The binder covers a largely acidic surface of its target, the antitoxin SocA-like Panacea domain-containing protein from Corynebacterium. Helices and loops there present tryptophans among glutamates and aspartates.

Target sequence: MKTFTAREIAEWFVSWAEEMEDADLTPLKLQKLLYYAKGAFLRASGGVPLFSDRMEAWAHGPVVVELYHQLKGCGRNAIDPDTFVSDEFCWDDFRDVEEVLIETWQKYGPYSAWALRNKTHTESPWLKNFNADERAIEISDADLKEYFC

Starting binder, a 74-residue minibinder: MELPEWEKEFIKWFERKYGPFSSLEELRKVLYSDGAKLEFVRVAIENGYAGRKAVKEAKKLVREALEERAKRRQ

Predicted starting complex, target first:
């Protein structure tokens, strides 16, 4: 199976959403979809992570740290596929994970970013790791496995 | 000026599986459904189209052809 970065998975979601007439994919919503996709893939694969990029518990839910920095320029706006998606993006690269990604999109895509953010605040991966008074704590693969598997 | 054969084959498959359509709005909704999108992506890959923009442009032409065919059936 191909190993993915969180950026590559993010590019899949941005490309998939692009052709949905109602799908405005913001950075906040994208981050939540990545969290749920990683959890779903851990469950579906029996523990193989979808990506290894560091995820932390922030005030507005789980965040892939490197992706946050890459998306700062968008603010709260919908992500522009022409700017965000690499020319090297290739649909065929995702064959082994596309079923999980589509299922994640179908399950969570209908929620607003705010609704997903609130949902993550009730789930143990965020709850056990969030501390407003300290530096952000990593959400480990073990934390995700305990909740999603 | 004519669509490639694989796109014409996709159109026939699409209309057979999901048609007939009561409106252009319904047709577009079904064309952009996850099932139809996945099938289009898979057929495009088999025919040498795998990048985001290439697949998007090919699908735009297919959508336009489907809409024209639907209008003729009104």
């Amino acid at each position: 199976m191909k190993t993915f970065t969180a950026r590559e998975i993010a590019e899949w979601f941005v490309s998939w959403a692009e052709e949905m007439e109602d799908a405005d994919l913001t950075p906040l919503k994208l981050q939540k979809l990545l969290y749920y996709a990683k959890g779903a893939f851990l469950r579906a694969s029996g523990g193989v992570p979808l990506f290894s990029d560091r995820m932390e518990a922030w005030a507005h839910g789980p965040v892939v740290v490197e992706l946050y920095h890459q998306l700062k320029g968008c603010g709260r706006n919908a992500i522009d596929p022409d700017t965000f998606v690499s020319d090297e993006f290739c649909w065929d690269d995702f064959r082994d994970v596309e079923e999980v990604l589509i299922e994640t999109w179908q399950k969570y895509g209908p929620y607003s970013a705010w609704a997903l953010r609130n949902k993550t605040h009730t789930e143990s991966p965020w709850l056990k790791n969030f501390n407003a008074d300290e530096r952000a704590i990593e959400i480990s693969d073990a934390d995700l496995k305990e909740y999603f598997c | 000026m004519e669509l490639p054969e694989w796109e014409k084959e996709f159109i026939k498959w699409f209309e057979r599986k999901y048609g007939p359509f009561s409106s252009l709005e319904e047709l577009r909704k079904v064309l952009y459904s996850d099932g139809a999108k996945l099938e289009f992506v898979r057929v495009a890959i088999e025919n040498g189209y795998a990048g985001r923009k290439a697949v998007k442009e090919a699908k735009k032409l297919v959508r336009e052809a489907l809409e024209e065919r639907a209008k003729r059936r009104q």

Binder helix 3 lies against target W16, W91 and I102, the following loop meets the backbone of W91, and helix 4 reaches target E18, E19 and the stretch from P81 to W91. All structures and binding outcomes here are computed, not measured. Each trial alters the template, the best design so far.

## Trial 1: position 42

The binder bearing R to Y at position 42 is predicted to underperform the template by a wide margin. In helix 3, binder R42 forms a salt bridge with target E98. Tyrosine cannot supply that charge and its ring may fit poorly, but the variant cannot be placed reliably, so the cause is uncertain. R42 stays.

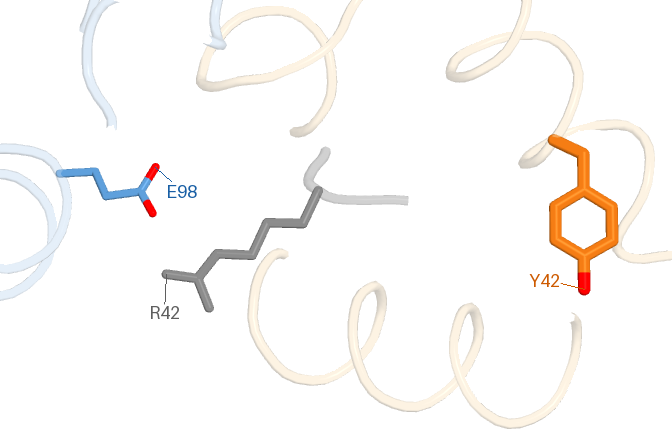
R to Y at position 42, overlaid on the earlier pose near target E98, with the old side chain gray, the new one orange and the target blue. These views use one predicted model apiece and draw its polar contacts as dashes; a bond that most other predictions lack is treated as absent in the text.

## Trial 2: position 38

If L to K at position 38 is applied, binding is expected to go up. Both side chains reach from helix 3 to target I102, and lysine's charge may suit the acidic surroundings. Binder K37 gains hydrogen bonds to the target backbone at S15 and E18, while binder D34 shifts a hydrogen bond from target Q106 to W105. The salt bridges from binder R42 to target E98 and binder K59 to target E19 disappear, suggesting neither is essential. This variant becomes the template.

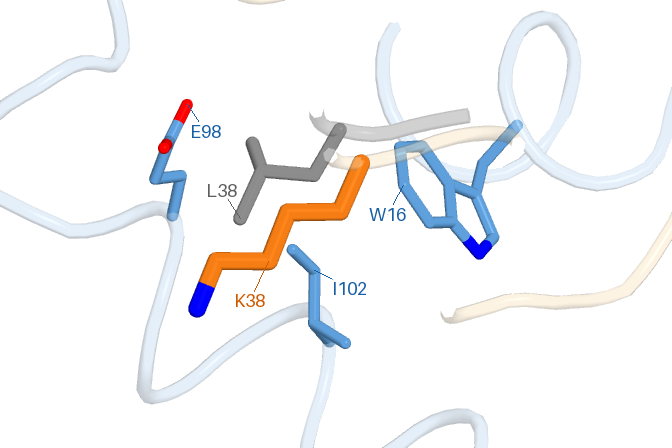
L to K at position 38, with target W16, E98 and I102.

## Trial 3: positions 50 and 55

Carrying A to M at position 50 and V to F at position 55, the modelled complex appears far less stable than the template. In the binder loop, M50 keeps the backbone hydrogen bond to target W91 and adds contact with C90 and D92. Binder F55, in helix 4, touches target E19 as well as W91. However, binder K37 loses its hold on target S15, E18 and M20, perhaps because the added bulk shifts the binder. Neither replacement is kept.

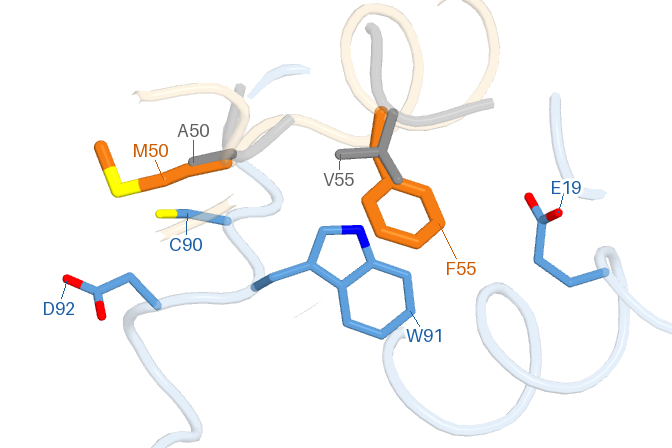
A to M at position 50 and V to F at position 55, with target E19, C90, W91 and D92.

## Trial 4: positions 29 and 50

The binder bearing K to R at position 29 and A to P at position 50 is predicted to perform like the template. Position 29, in helix 2, only grazes target E21 with either residue. Binder P50 retains the backbone bond to target W91 and touches C90, and binder K53 gains a salt bridge to target D87. These additions bring no evident benefit, and the template stands.

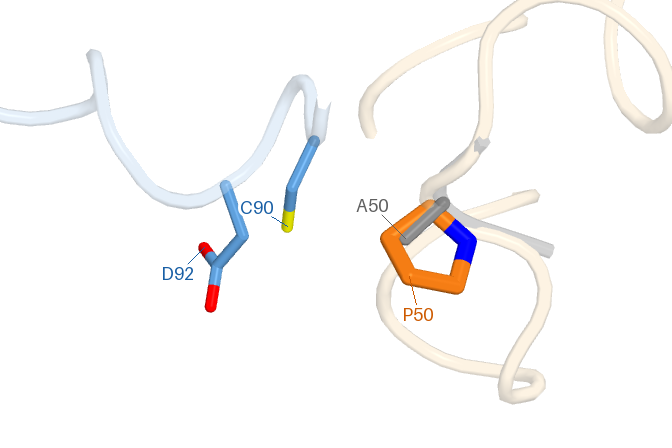
A to P at position 50, with target C90 and D92.

## Trial 5: position 52

If R to K at position 52 is applied, predicted binding falls sharply. From helix 4, binder R52 rests against target S15, P81, V85 and F89 and forms salt bridges with E18 and D82. Lysine pairs with target D87 instead and hydrogen bonds to the nearby backbone, giving up S15 and P81. Charge alone seems insufficient: arginine's broad guanidinium group probably spans E18 and D82 as an amine cannot. R52 stays.

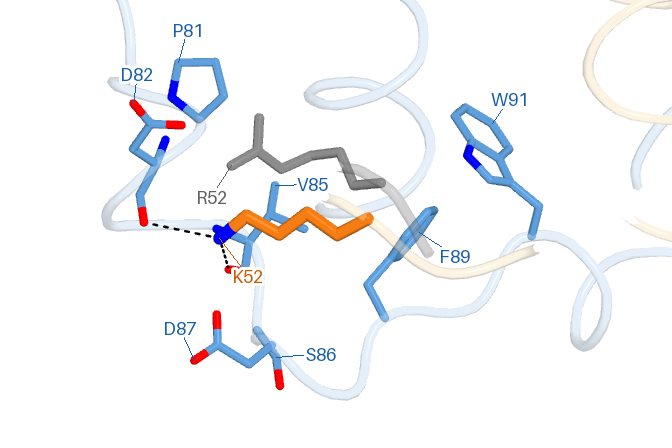
R to K at position 52, with target P81, D82, V85, D87 and F89.

## Trial 6: positions 41 and 50

With V to T at position 41 and A to L at position 50, the modelled complex appears less stable than the template. Binder T41, in helix 3, still meets target W91, but brings a hydroxyl to a hydrophobic contact. Binder L50 keeps the backbone bond and adds target C90, while binder K37 loses target S15, E18 and M20. Either replacement could be responsible, and both are dropped.

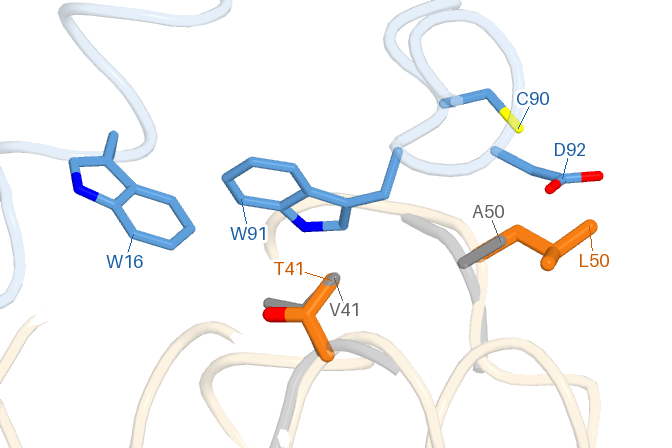
V to T at position 41 and A to L at position 50, with target W16, C90, W91 and D92.

## Trial 7: positions 41 and 52

The binder bearing V to W at position 41 and R to H at position 52 is predicted to fall far short of the template. No dependable bound arrangement emerges. Tryptophan may crowd the spot where valine meets target W91, and the shorter, mostly neutral histidine is unlikely to bridge target E18 and D82. Their effects cannot be separated, and neither is kept.

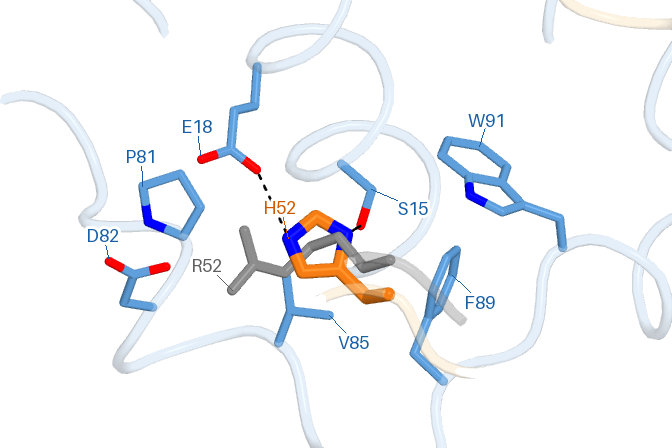
R to H at position 52, with target S15, E18, D82 and F89.

## Trial 8: positions 52 and 56

If R to N at position 52 and K to L at position 56 are applied, binding is expected to drop steeply. In the template, both helix 4 residues form salt bridges with target E18. Removing their charges plausibly leaves this acidic patch without a partner, though the variant's placement is too uncertain to show new contacts. The template is unchanged.

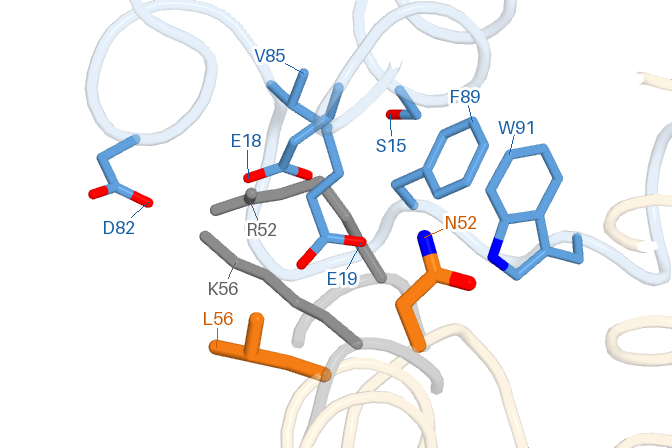
R to N at position 52 and K to L at position 56, overlaid on the earlier pose, with target E18, E19 and D82.

## Trial 9: positions 41 and 59

Carrying V to I at position 41 and K to L at position 59, the modelled complex appears more stable than the template. One carbon larger than valine, binder I41 keeps target W91 and also reaches W16, against which binder D34 now rests too. Position 59, in helix 4, makes no consistent target contact before or after. Fuller packing against the tryptophans is a plausible cause, although neither replacement is tested alone. Both enter the template.

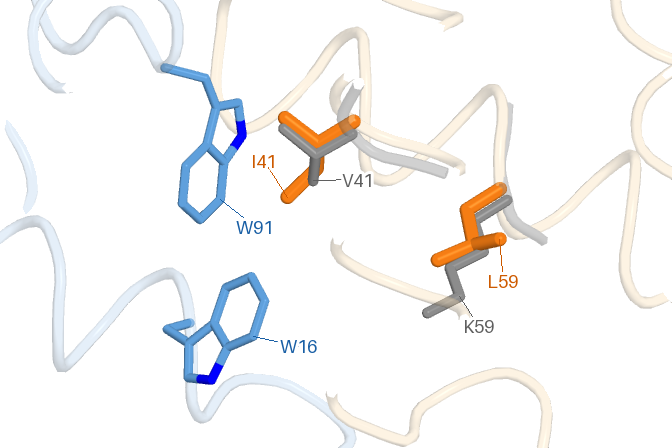
V to I at position 41 and K to L at position 59, with target W16 and W91.

## Trial 10: positions 34 and 41

The binder bearing D to P at position 34 and I to F at position 41 is predicted to do much worse than the template. In helix 3, binder P34 touches target M20 and Q106 but lacks aspartate's hydrogen bond to W16. Binder F41 still meets target W16 and W91, while binder K37 loses its bond to target S15. The missing bonds, the larger ring or both may be the cost. Neither replacement is kept.

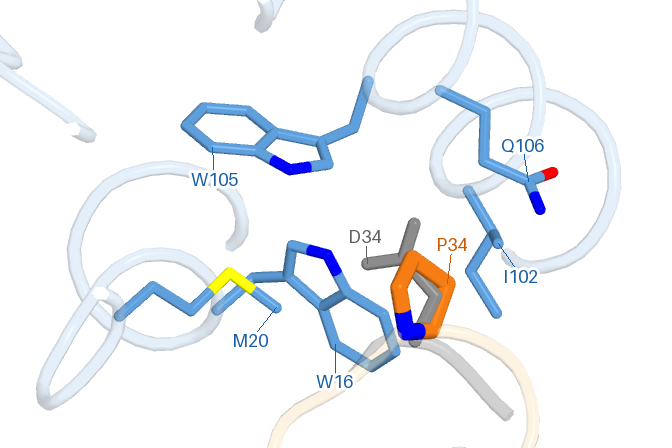
D to P at position 34, with target W16, M20 and Q106.

## Trial 11: positions 37 and 50

If K to L at position 37 and A to S at position 50 are applied, predicted binding goes down sharply. From helix 3, binder K37 donates hydrogen bonds to the target backbone at S15, W16 and E18. Leucine keeps only the packing against target W16 and M20, and binder D34 also loses its bond to W16. Binder S50 preserves the backbone bond to target W91, so the contacts point toward position 37 without isolating it. Both replacements are dropped.

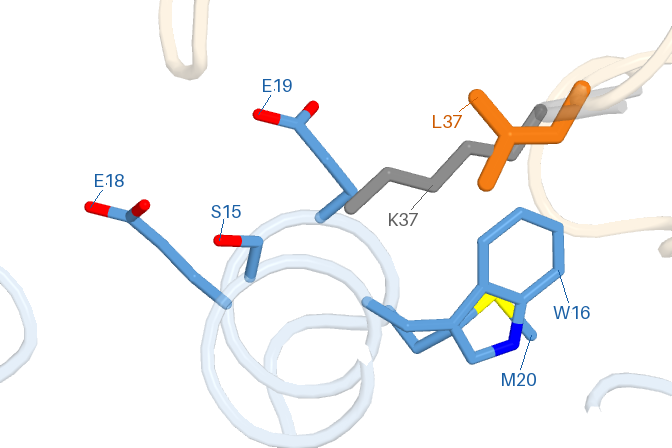
K to L at position 37, with target S15, W16, E18 and M20.

## Trial 12: positions 29 and 52

With K to R at position 29 and R to V at position 52, the modelled complex appears much less stable than the template. Its geometry is unreliable. Position 29 only skims target E21 and tolerates arginine in trial 4, so the likelier cause is valine, which is short and has no charge to offer target E18 and D82. The template stands.

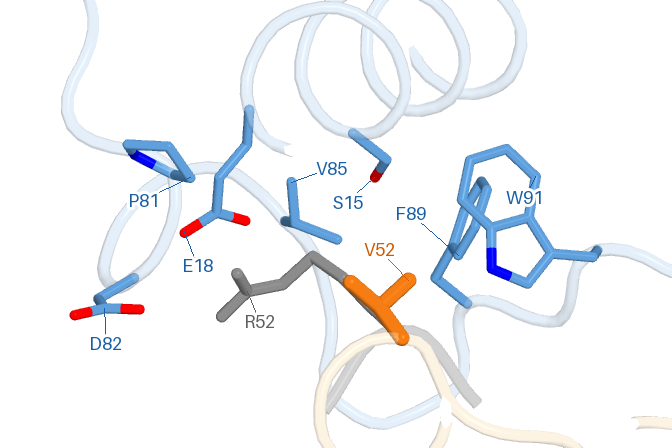
R to V at position 52, with target E18, D82, V85 and F89.

## Trial 13: position 37

The binder bearing K to L at position 37 alone is predicted to underperform the template. Leucine lies against target W16, E19 and M20, but lysine's bonds to the target backbone vanish, as does the bond from binder D34 to target W16. Hydrophobic contact apparently cannot substitute for an amine among backbone carbonyls. K37 stays.

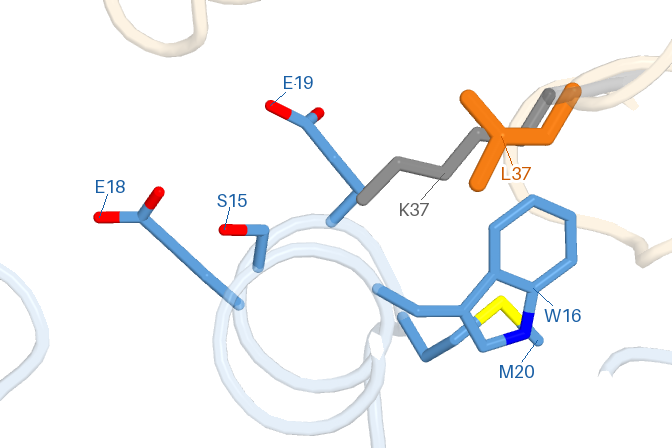
K to L at position 37, with target S15, W16, E18, E19 and M20.

## Trial 14: position 50

If A to S at position 50 is applied alone, binding is expected to stay about flat. The hydrogen bond to target W91 uses the binder's backbone, which serine supplies as well as alanine. This implicates position 37 in trial 11, though the contacts do not explain why the pair fares worse than leucine alone. A50 stays.

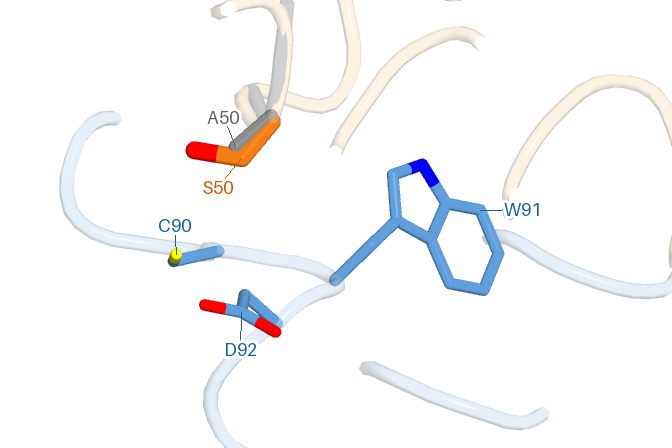
A to S at position 50, with target C90, W91 and D92.

## Trial 15: position 34

Carrying D to L at position 34, the modelled complex appears less stable than the template. Leucine keeps contact with target W16 and Q106 and adds M20 and W105, but cannot accept the hydrogen bond from W16. Binder Y32 also loses target E19. The wider packing seems not to repay these losses, and D34 stays.

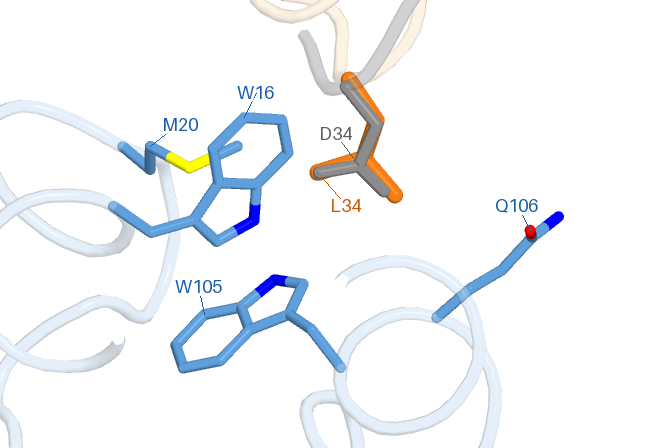
D to L at position 34, with target W16, M20, W105 and Q106.

## Trial 16: position 29

The binder bearing K to P at position 29 is predicted to roughly match the template. Lysine's glancing contact with target E21 disappears, and target E19 touches binder K56 instead of binder Y32. Proline can disturb a helix, but this peripheral site seems to tolerate it. The replacement is not adopted.

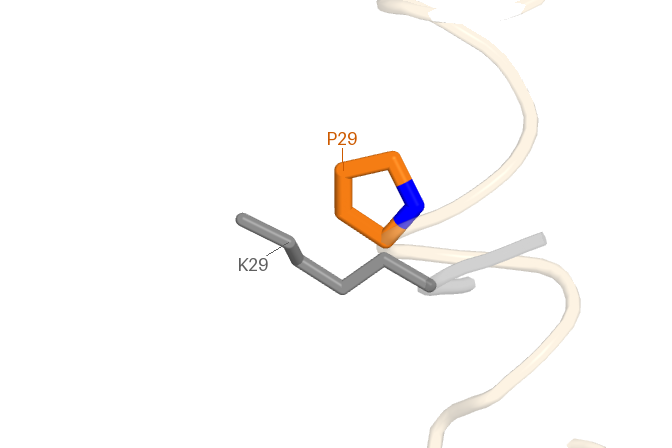
K to P at position 29, with the old binder overlaid on the new pose and no target residue near enough to draw.

## Trial 17: position 34

If D to R at position 34 is applied, predicted binding goes down. Arginine forms salt bridges with target E99 and E103, touches I102 and hydrogen bonds to Q106, while binder K38 also pairs with E99. Yet position 34 leaves target W16, and binder K37 loses target S15. As with proline and leucine here, the lost bond to W16 may outweigh the gains. D34 stays.

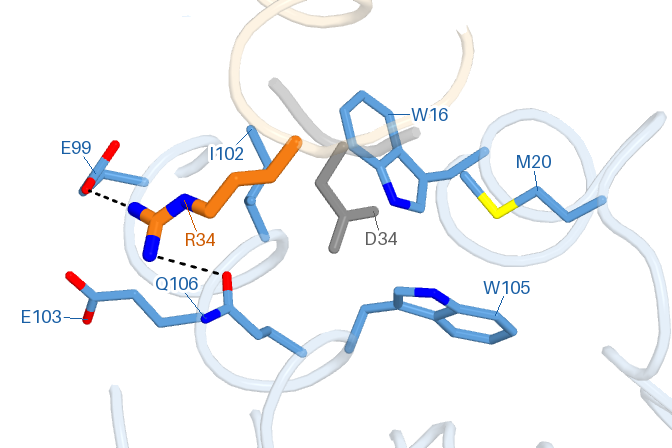
D to R at position 34, with target W16, E99, I102, E103 and Q106.

## Trial 18: position 33

With S to I at position 33, the modelled complex appears less stable than the template. Binder S33, in the loop before helix 3, only brushes target M20, and isoleucine makes no lasting contact. Binder K37 loses its bonds to target S15 and E18, so the branched side chain may act indirectly by disturbing the start of the helix. S33 stays.

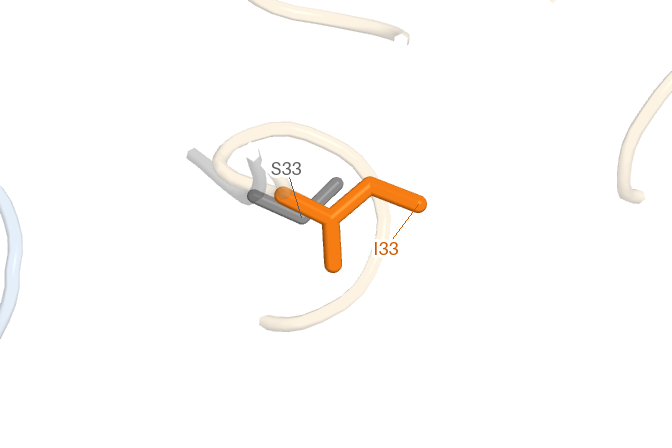
S to I at position 33, with no target residue near enough to draw.

## The final design

The best design comes from trial 9 and carries L to K at position 38, V to I at position 41 and K to L at position 59. It is predicted to bind far better than the starting binder, and its interface is modelled with confidence.

Final sequence: MELPEWEKEFIKWFERKYGPFSSLEELRKVLYSDGAKKEFIRVAIENGYAGRKAVKEALKLVREALEERAKRRQ

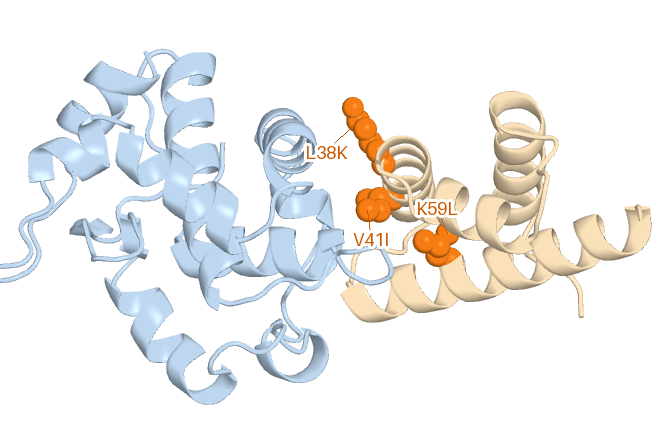
The whole final complex, with the target pale blue, the binder pale orange and the side chains that differ from the start as orange spheres.

## What this target wants

The predictions favor an interface carried by binder helices 3 and 4. In helix 3, they favor aspartate at position 34 to hydrogen bond with target W16, lysine at 37 to engage the target backbone at S15, W16 and E18, and lysine over leucine at 38 beside target I102. A medium aliphatic residue seems to suit position 41, where isoleucine reaches target W16 and W91, while binder I45 and V55 add packing around W91. Polar or aromatic residues at 41 fare poorly, though always alongside another replacement.

In helix 4, the strongest preference is for arginine at 52, bridging target E18 and D82, where even lysine falls far short. Binder K56 adds a further positive charge beside E18. Binder position 50 works through its backbone and accepts alanine, serine or proline, and position 29 is also permissive.

The predictions argue against tyrosine at binder position 42, isoleucine at 33 and, less certainly, added bulk at 50 and 55. They also favor preserving the hydrogen bonds of binder D34 and K37 around target W16 over trading them for broader hydrophobic contact or new salt bridges.